Client: The target is an ECF-type RNA polymerase sigma factor from bacteria, and the binder is a 78-residue minibinder.

Target sequence: MAGPDPQERFLALLEDHRRILYKVARAYGRTAEDRDDLVQETIVQLWRSFSRYDARFRFSTWMYRIALNVAISFQRREGTRRQHVSPLGPGVLKAVGTVEEPTGDVARLYGAIARLDSLNKALAMLYLDGHSHVEIAEVLGITATNVATRIGRLKDKLRNELLQDDALEGTKT

Starting binder: QLSFREYVNEIFRSEGFLGDTSAAARRRRFEALPPALRDYVLRMQRLMREADASPNGSLPDLDDGDEWVRRHRRFVRQ

Structure prediction before any mutation:
Amino acid sequence: MAGPDPQERFLALLEDHRRILYKVARAYGRTAEDRDDLVQETIVQLWRSFSRYDARFRFSTWMYRIALNVAISFQRREGTRRQHVSPLGPGVLKAVGTVEEPTGDVARLYGAIARLDSLNKALAMLYLDGHSHVEIAEVLGITATNVATRIGRLKDKLRNELLQDDALEGTKT
Amino acid sequence: QLSFREYVNEIFRSEGFLGDTSAAARRRRFEALPPALRDYVLRMQRLMREADASPNGSLPDLDDGDEWVRRHRRFVRQ
């Protein structure tokens, strides 16, 4: 019983990167039930593919690719069926999903991300986690040139969201 | 030999994952997980709900949004 234990290795890697599960489920799941489903289905797919995980790729890159594919496919199917369930039932990262409820820079940033389409949502999360343009291109299946162009537009979008708040904060004192 | 992209696409196609989203199919996939992984799924689902109920709107171990804001601001100011 001393041989490799892929379950223990997988669970350790999952635990080290569980923020990926959290962020993806909150960005793409509109209800608590949707997020429950996303968590489960992502772990199922990761586990099914773990025996073929190639350690030449960072686990975070591999995990993001699978998690985002699951989430994008899930959102596309749910988007054609039920959209009346509030994306803020349990709150995307509690702060936002699609509405103007929270105060502060973190909540406004997550709100801005939640309003993006599926591809730009994924781009934002990978960018903010510090992935290189090459890694982002690999995860999203687009060219590195396309990533660079989209990152530029995305940064401008996010800057505008936060600069409005900075002006308000600076005025108060 | 397979590119990262090819092997991920093969996994999604060959498993039929995207074609069966019924509650029964999701339950079957959950039950097919090893017990430790089922426990992990349930634990993560609970943590997600705890974050929703938190007075701060998140659990610090799961949320690095302050780091995201700092990283974006640093990029903008370069």

How does the starting design sit?

Consultant: It lays four helices against the target. On helix 1, binder Phe4 packs on target Phe57, Thr61, Trp62 and Arg65, while Phe12 reaches Ile66 and Asn69. On helix 2, Arg26 and Arg29 form salt bridges with target Asp37 and Glu41. On helix 3, Leu37 rests on Phe10, Leu11 and Trp47, and Arg49 and Asp52 pair with Asp36 and Arg35. On helix 4, Trp68 sits among Leu109, Tyr110, Met125 and Leu128. The structures are modelled, and every verdict on binding is also computed, from how a structure prediction model rates the interface; nothing here is measured. A swap joins the parent sequence only if it is predicted to improve it.

Client: Could you give me your verdict on V8L/I11L/L18M: a help, a hindrance, or neither for binding the target?

Consultant: Neither, by the prediction, so the parent sequence stays as it was. Val8 and its replacement Leu8 both touch only Arg65. Leu11 loses Ser49 and just grazes Arg52. In the loop after helix 1, Met18 keeps Ser73 and adds Val70, but the backbone hydrogen bond to Arg77 goes. The small gains and losses may simply offset each other.

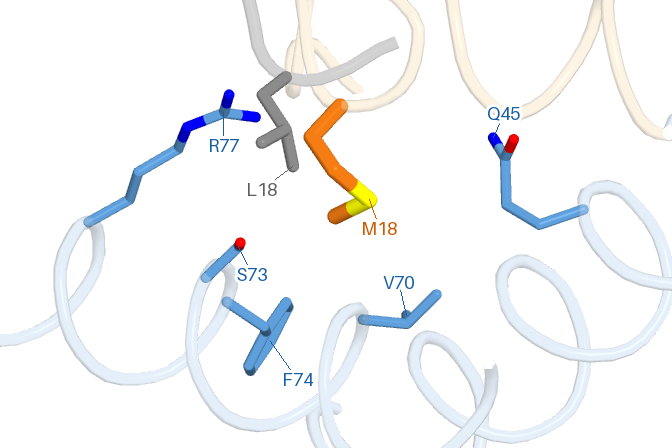
Close-up of L18M, with the old side chain gray, the new one orange, and target residues Gln45, Val70, Ser73, Phe74 and Arg77 blue. Throughout, dashed lines are the polar contacts of just the one model drawn; the text follows the consensus of the predictions, so the two can differ.

Client: Does the F4W/L33V/L62V variant hold on to the target more tightly?

Consultant: Seemingly not; its predicted grip stays similar, and the parent sequence is unchanged. Trp4 keeps Phe57, Thr61 and Glu138 and hydrogen-bonds to the backbone of Glu138, but gives up Trp62 and Arg65. Val33 still packs on Val44 and Trp47. Val62 keeps Tyr22 and loses Arg18, perhaps because it is shorter than leucine.

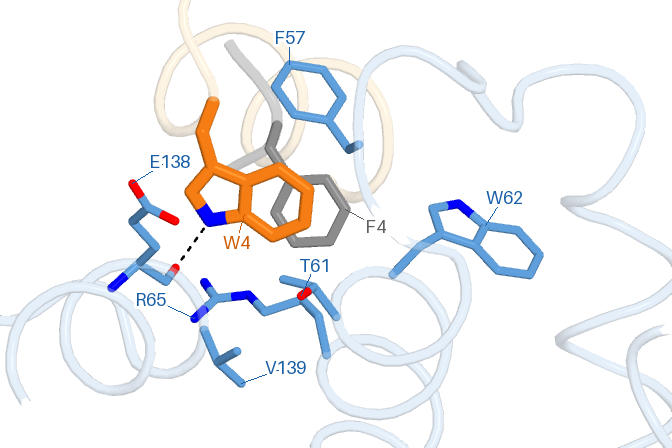
Close-up of F4W beside target residues Phe57, Thr61, Trp62, Arg65, Glu138 and Val139.

Client: G65P, in the loop just before helix 4: good idea or bad idea for binding?

Consultant: Neither, really. Predicted binding holds steady, and the swap isn't kept. Gly65 only grazes target Val106, and so does Pro65. Nearby, Asp64 loses its salt bridge with Lys23, while far off Glu15 gains one with Arg52. One charge pair may make up for the other.

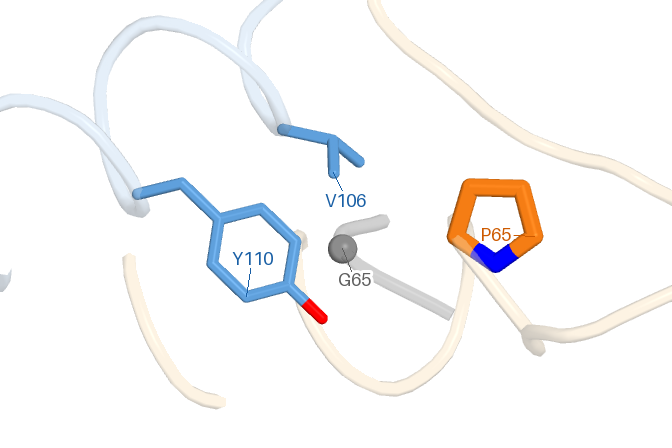
Close-up of G65P beside target residues Val106 and Tyr110.

Client: If we swap in A36Y, at the start of helix 3, does the binder hold on any differently?

Consultant: Not really; the prediction is the same as before, so Ala36 remains. The alanine barely meets Gln7 and Leu11, whereas the much larger Tyr36 packs against both. Yet neighbouring Leu37 loses Leu11, and Met44 loses Leu21. The added contact may be paid for by those losses.

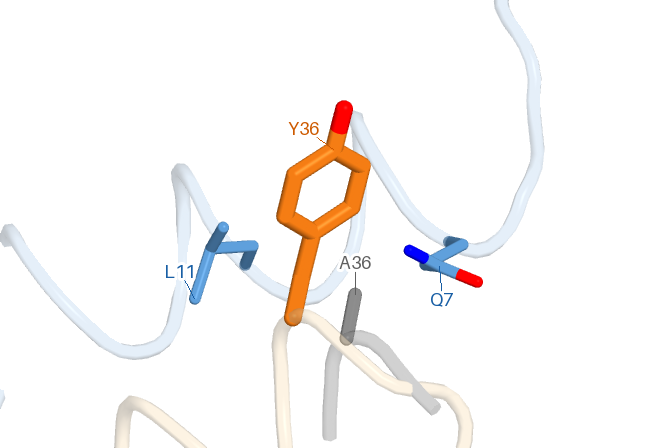
Close-up of A36Y beside target residues Gln7 and Leu11.

Client: Your verdict on F4Y/G19D/L62N: a help, a hindrance, or neither?

Consultant: Neither, as far as the prediction goes; the parent sequence stands. Tyr4 still packs on Phe57 and Thr61, and hydrogen-bonds to the backbone of Thr61 and Trp62, but its packing on Trp62, Arg65 and Glu138 is gone. Asp19 barely meets Arg77, much as Gly19 does. Asn62 leaves Arg18 and Tyr22 for Arg19. New polar contacts may be compensating for lost packing.

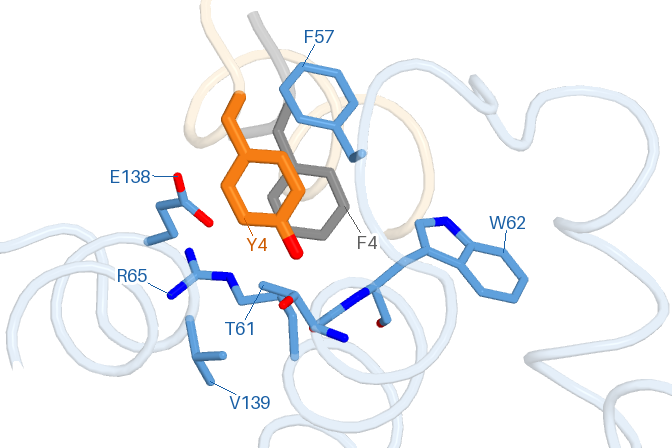
Close-up of F4Y beside target residues Phe57, Thr61, Trp62, Arg65, Glu138 and Val139.

Client: Does the D64I variant hold on more tightly?

Consultant: Seemingly not; the modelled grip is about the same, and Asp64 stays. In its loop, Asp64 has a salt bridge with Lys23 but also lies near Asp129, a like charge. Ile64 gives up both and packs on Arg19 and Tyr22 instead. Losing an attraction and a repulsion together may explain the small net effect.

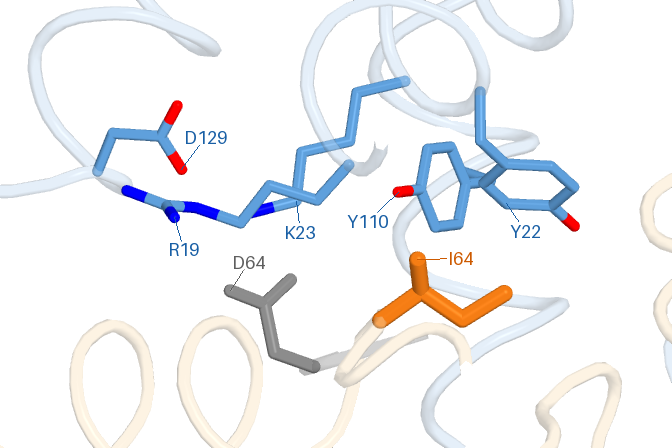
Close-up of D64I beside target residues Arg19, Tyr22, Lys23, Tyr110 and Asp129.

Client: I11F/R29K/Q45E: good idea or bad idea?

Consultant: Neither; predicted affinity holds steady, and none of the three is carried forward. Phe11 keeps Ser49 and Arg52 and adds Ile66. Lys29 keeps the salt bridge with Glu41 but not the packing on Val44 and Arg48. On helix 3, Gln45 hydrogen-bonds to the backbone of Asp36; Glu45 loses that and sets a negative charge beside another. The extra packing at 11 may be cancelled by the losses at 29 and 45.

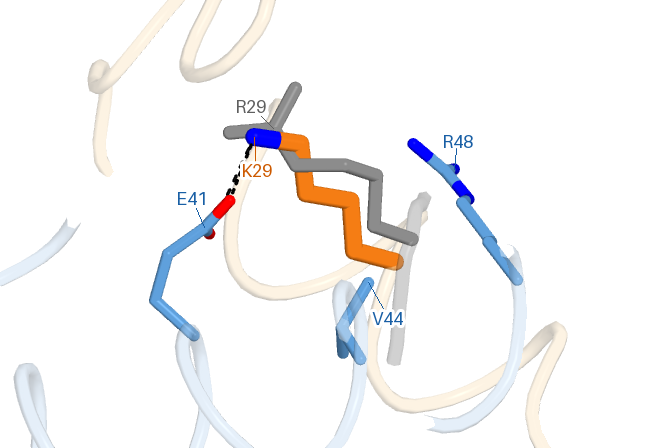
Close-up of R29K beside target residues Glu41, Val44 and Arg48.

Client: If we swap in F30W/P34R/A36V, is the hold any different?

Consultant: Not really; it is predicted to match the parent sequence, which stays put. Trp30 packs on Gln40 alone, just as Phe30 does. Arg34 keeps Gln7 and Trp47 and adds a hydrogen bond to Gln7. Val36 packs on Gln7 and Leu11, which Ala36 only grazes. Leu33 loses Trp47, which may offset part of that.

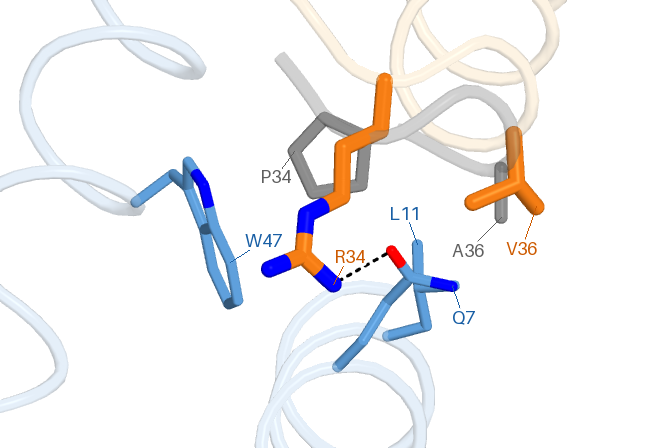
Close-up of P34R and A36V beside target residues Gln7, Leu11 and Trp47.

Client: Verdict on F12P/E15V/D66G: help, hindrance, or neither?

Consultant: Neither, according to the prediction, and the parent sequence is kept. That is surprising on contacts alone. Pro12 drops Gln45, Ile66 and Asn69 and meets only Arg52. Val15 trades Arg48 for Gln45. Gly66, at the start of helix 4, has no steady contact where Asp66 packs on Val106. Phe4 also loses Trp62 and Arg65. The contacts don't explain why binding is expected to hold.

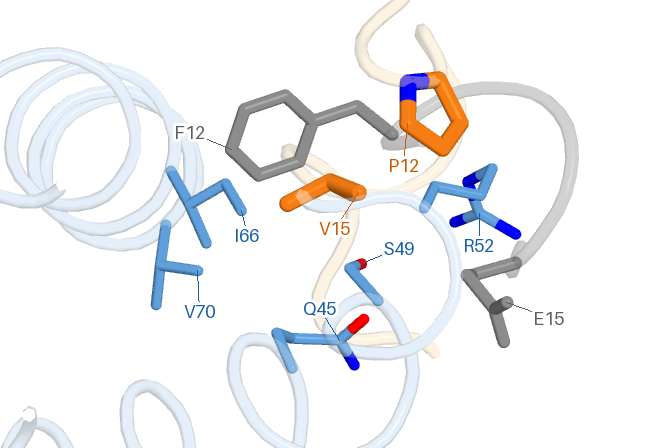
Close-up of F12P and E15V, with the old binder laid onto the new pose, beside target residues Gln45, Ser49, Arg52, Ile66 and Val70.

Client: Does F17L/L18I/D63K grip the target more tightly?

Consultant: Seemingly not; its computed grip stays similar, so nothing changes in the parent sequence. Leu17 swaps Gln45 and Val70 for Arg48. Ile18 moves from Ser73 to Asn69 and Val70. Lys63 loses all that Asp63 has: packing on Tyr22 and Tyr110, and a hydrogen bond to Tyr110. Glu15 gains a salt bridge with Arg52, which may help to balance the account.

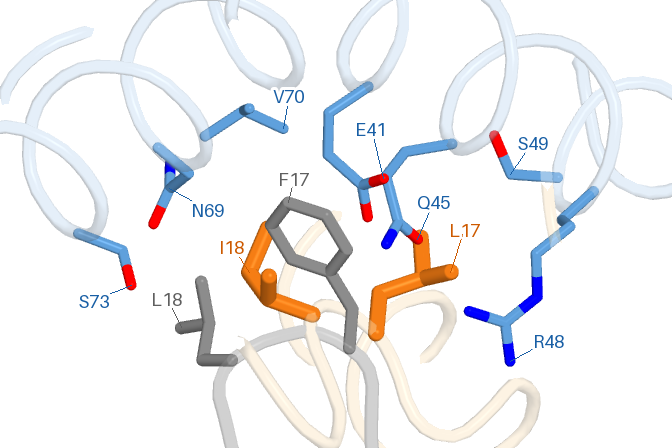
Close-up of L18I and F17L, with the old binder laid onto the new pose, beside target residues Glu41, Gln45, Arg48, Ser49, Asn69, Val70 and Ser73.

Client: F4L/L37Y/R71E: good idea or bad idea?

Consultant: Neither, really; binding is predicted to hold steady, and the step is set aside. Leu4 keeps every contact of Phe4 and adds Val139. Tyr37 keeps Phe10, Leu11 and Trp47, adds Gln7 and Leu14, and hydrogen-bonds to the backbone of Gln7 and Leu11. On helix 4, though, Glu71 loses Arg71's hydrogen bond to the backbone of Leu128. That loss may offset the gains, but the trio can't separate them.

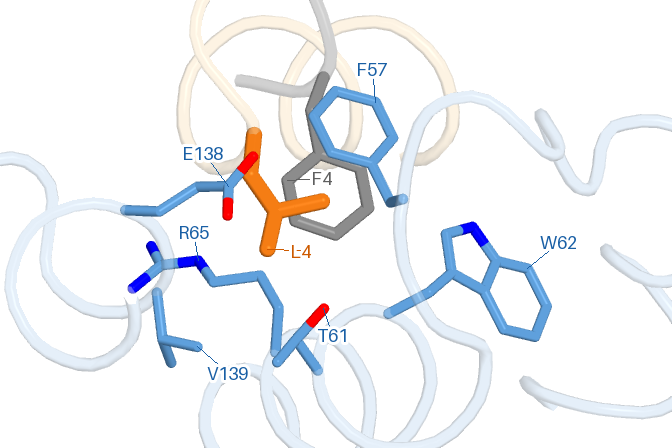
Close-up of F4L beside target residues Phe57, Thr61, Trp62, Arg65, Glu138 and Val139.

Client: If we swap in V8M alone, on helix 1, does the binder hold on any differently?

Consultant: Yes, it is predicted to hold on better, and Met8 joins the parent sequence. Val8 touches only Arg65; Met8 packs on Trp62, Arg65 and Ile66. The likely reason is reach: a longer nonpolar side chain covers more of this surface. Leu8, tried earlier in company, still met only Arg65.

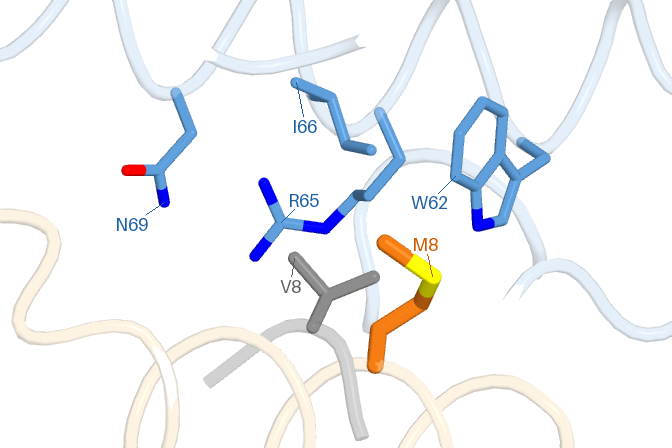
Close-up of V8M beside target residues Trp62, Arg65, Ile66 and Asn69.

Client: With Met8 in place, what's your verdict on F12L: help, hindrance, or neither?

Consultant: Neither, on the prediction, so Phe12 stays. Both side chains pack on Arg65, Ile66 and Asn69. Leucine is smaller and not aromatic, but it is nonpolar too, which may be enough here.

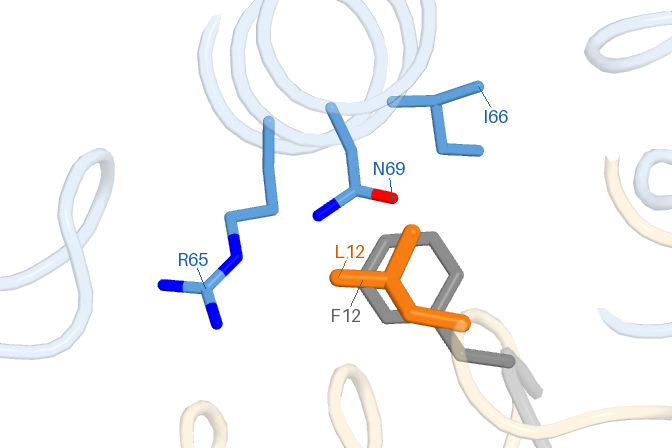
Close-up of F12L beside target residues Arg65, Ile66 and Asn69.

Client: Does R77Y, near the end of helix 4, tighten the grip?

Consultant: Seemingly not; the expected grip is similar, and Arg77 remains. Neither Arg77 nor Tyr77 has a steady contact with the target, which probably accounts for the flat result.

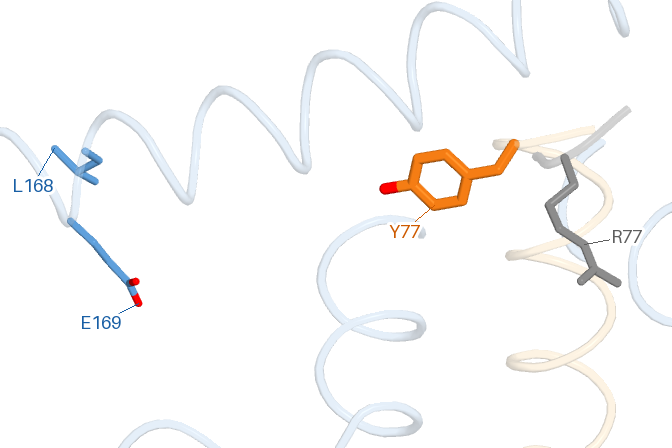
Close-up of R77Y beside target residues Leu168 and Glu169.

Client: And D61E/H72F/R77Y together: good idea or bad idea?

Consultant: Good idea; predicted affinity rises, and all three enter the parent sequence. On helix 4, His72 packs on Leu109 and Leu158, while Phe72 also takes in Leu128 and Leu162. A larger, nonpolar ring plausibly suits that leucine cluster. Tyr77 now grazes Leu162 and Leu168. In the loop, Glu61 barely touches Arg18 and Arg19, and Asp61's backbone hydrogen bond to Arg18 is lost. R77Y alone makes no difference, but H72F and D61E aren't tested singly, so the credit stays shared.

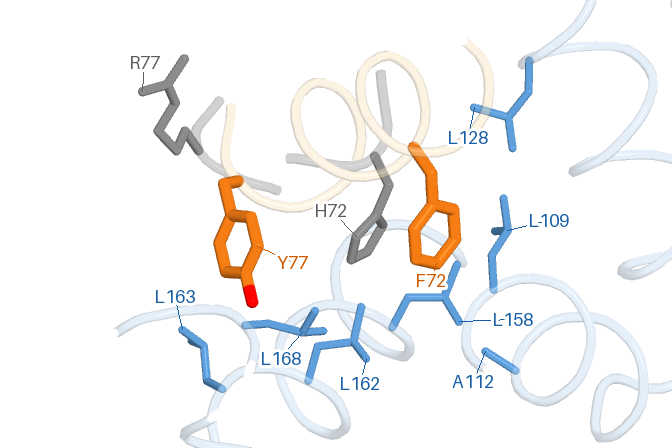
Close-up of H72F and R77Y beside target residues Leu109, Ala112, Leu128, Leu158, Leu162, Leu163 and Leu168.

Client: So which design is the best overall?

Consultant: This last one, carrying V8M, D61E, H72F and R77Y. It is predicted to bind better than the starting design, in a confidently modelled pose, though whether it really binds is unknown.

Final binder: QLSFREYMNEIFRSEGFLGDTSAAARRRRFEALPPALRDYVLRMQRLMREADASPNGSLPELDDGDEWVRRFRRFVYQ

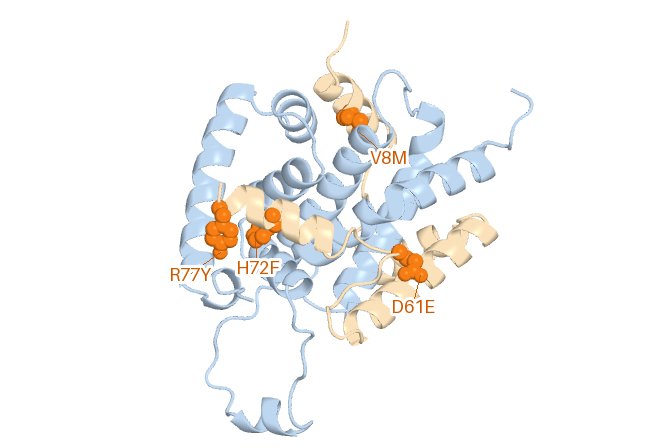
The whole final complex, with the target pale blue, the binder pale orange, and the side chains that differ from the start shown as orange spheres.

Client: What does this target want from a binder?

Consultant: The predictions favor nonpolar side chains with reach. At position 8, methionine over Trp62, Arg65 and Ile66 is the clearest lesson, since it was tested alone. At 72, phenylalanine among the target's leucines looks promising, but its share of the gain is unproven. Positions 4 and 12 face nonpolar surface yet tolerate change: leucine matches phenylalanine at 12, and tryptophan, tyrosine and leucine at 4 all came out level, though in mixed steps.

Around these, Leu37 and Trp68 fill greasy ground, while Arg26, Arg29, Arg49 and Asp52 answer opposite charges on the target. Keeping those pairings is sensible, though only Arg29 was varied, and lysine kept its salt bridge.

As for what to avoid, no step was predicted to weaken binding, so these are cautions. Don't put a negative charge at 45, beside Asp36, or give up the contacts of Asp63 or Arg71 without a reason; those changes brought no predicted gain. And don't expect much from positions that hardly meet the target, such as 65, or 77 by itself.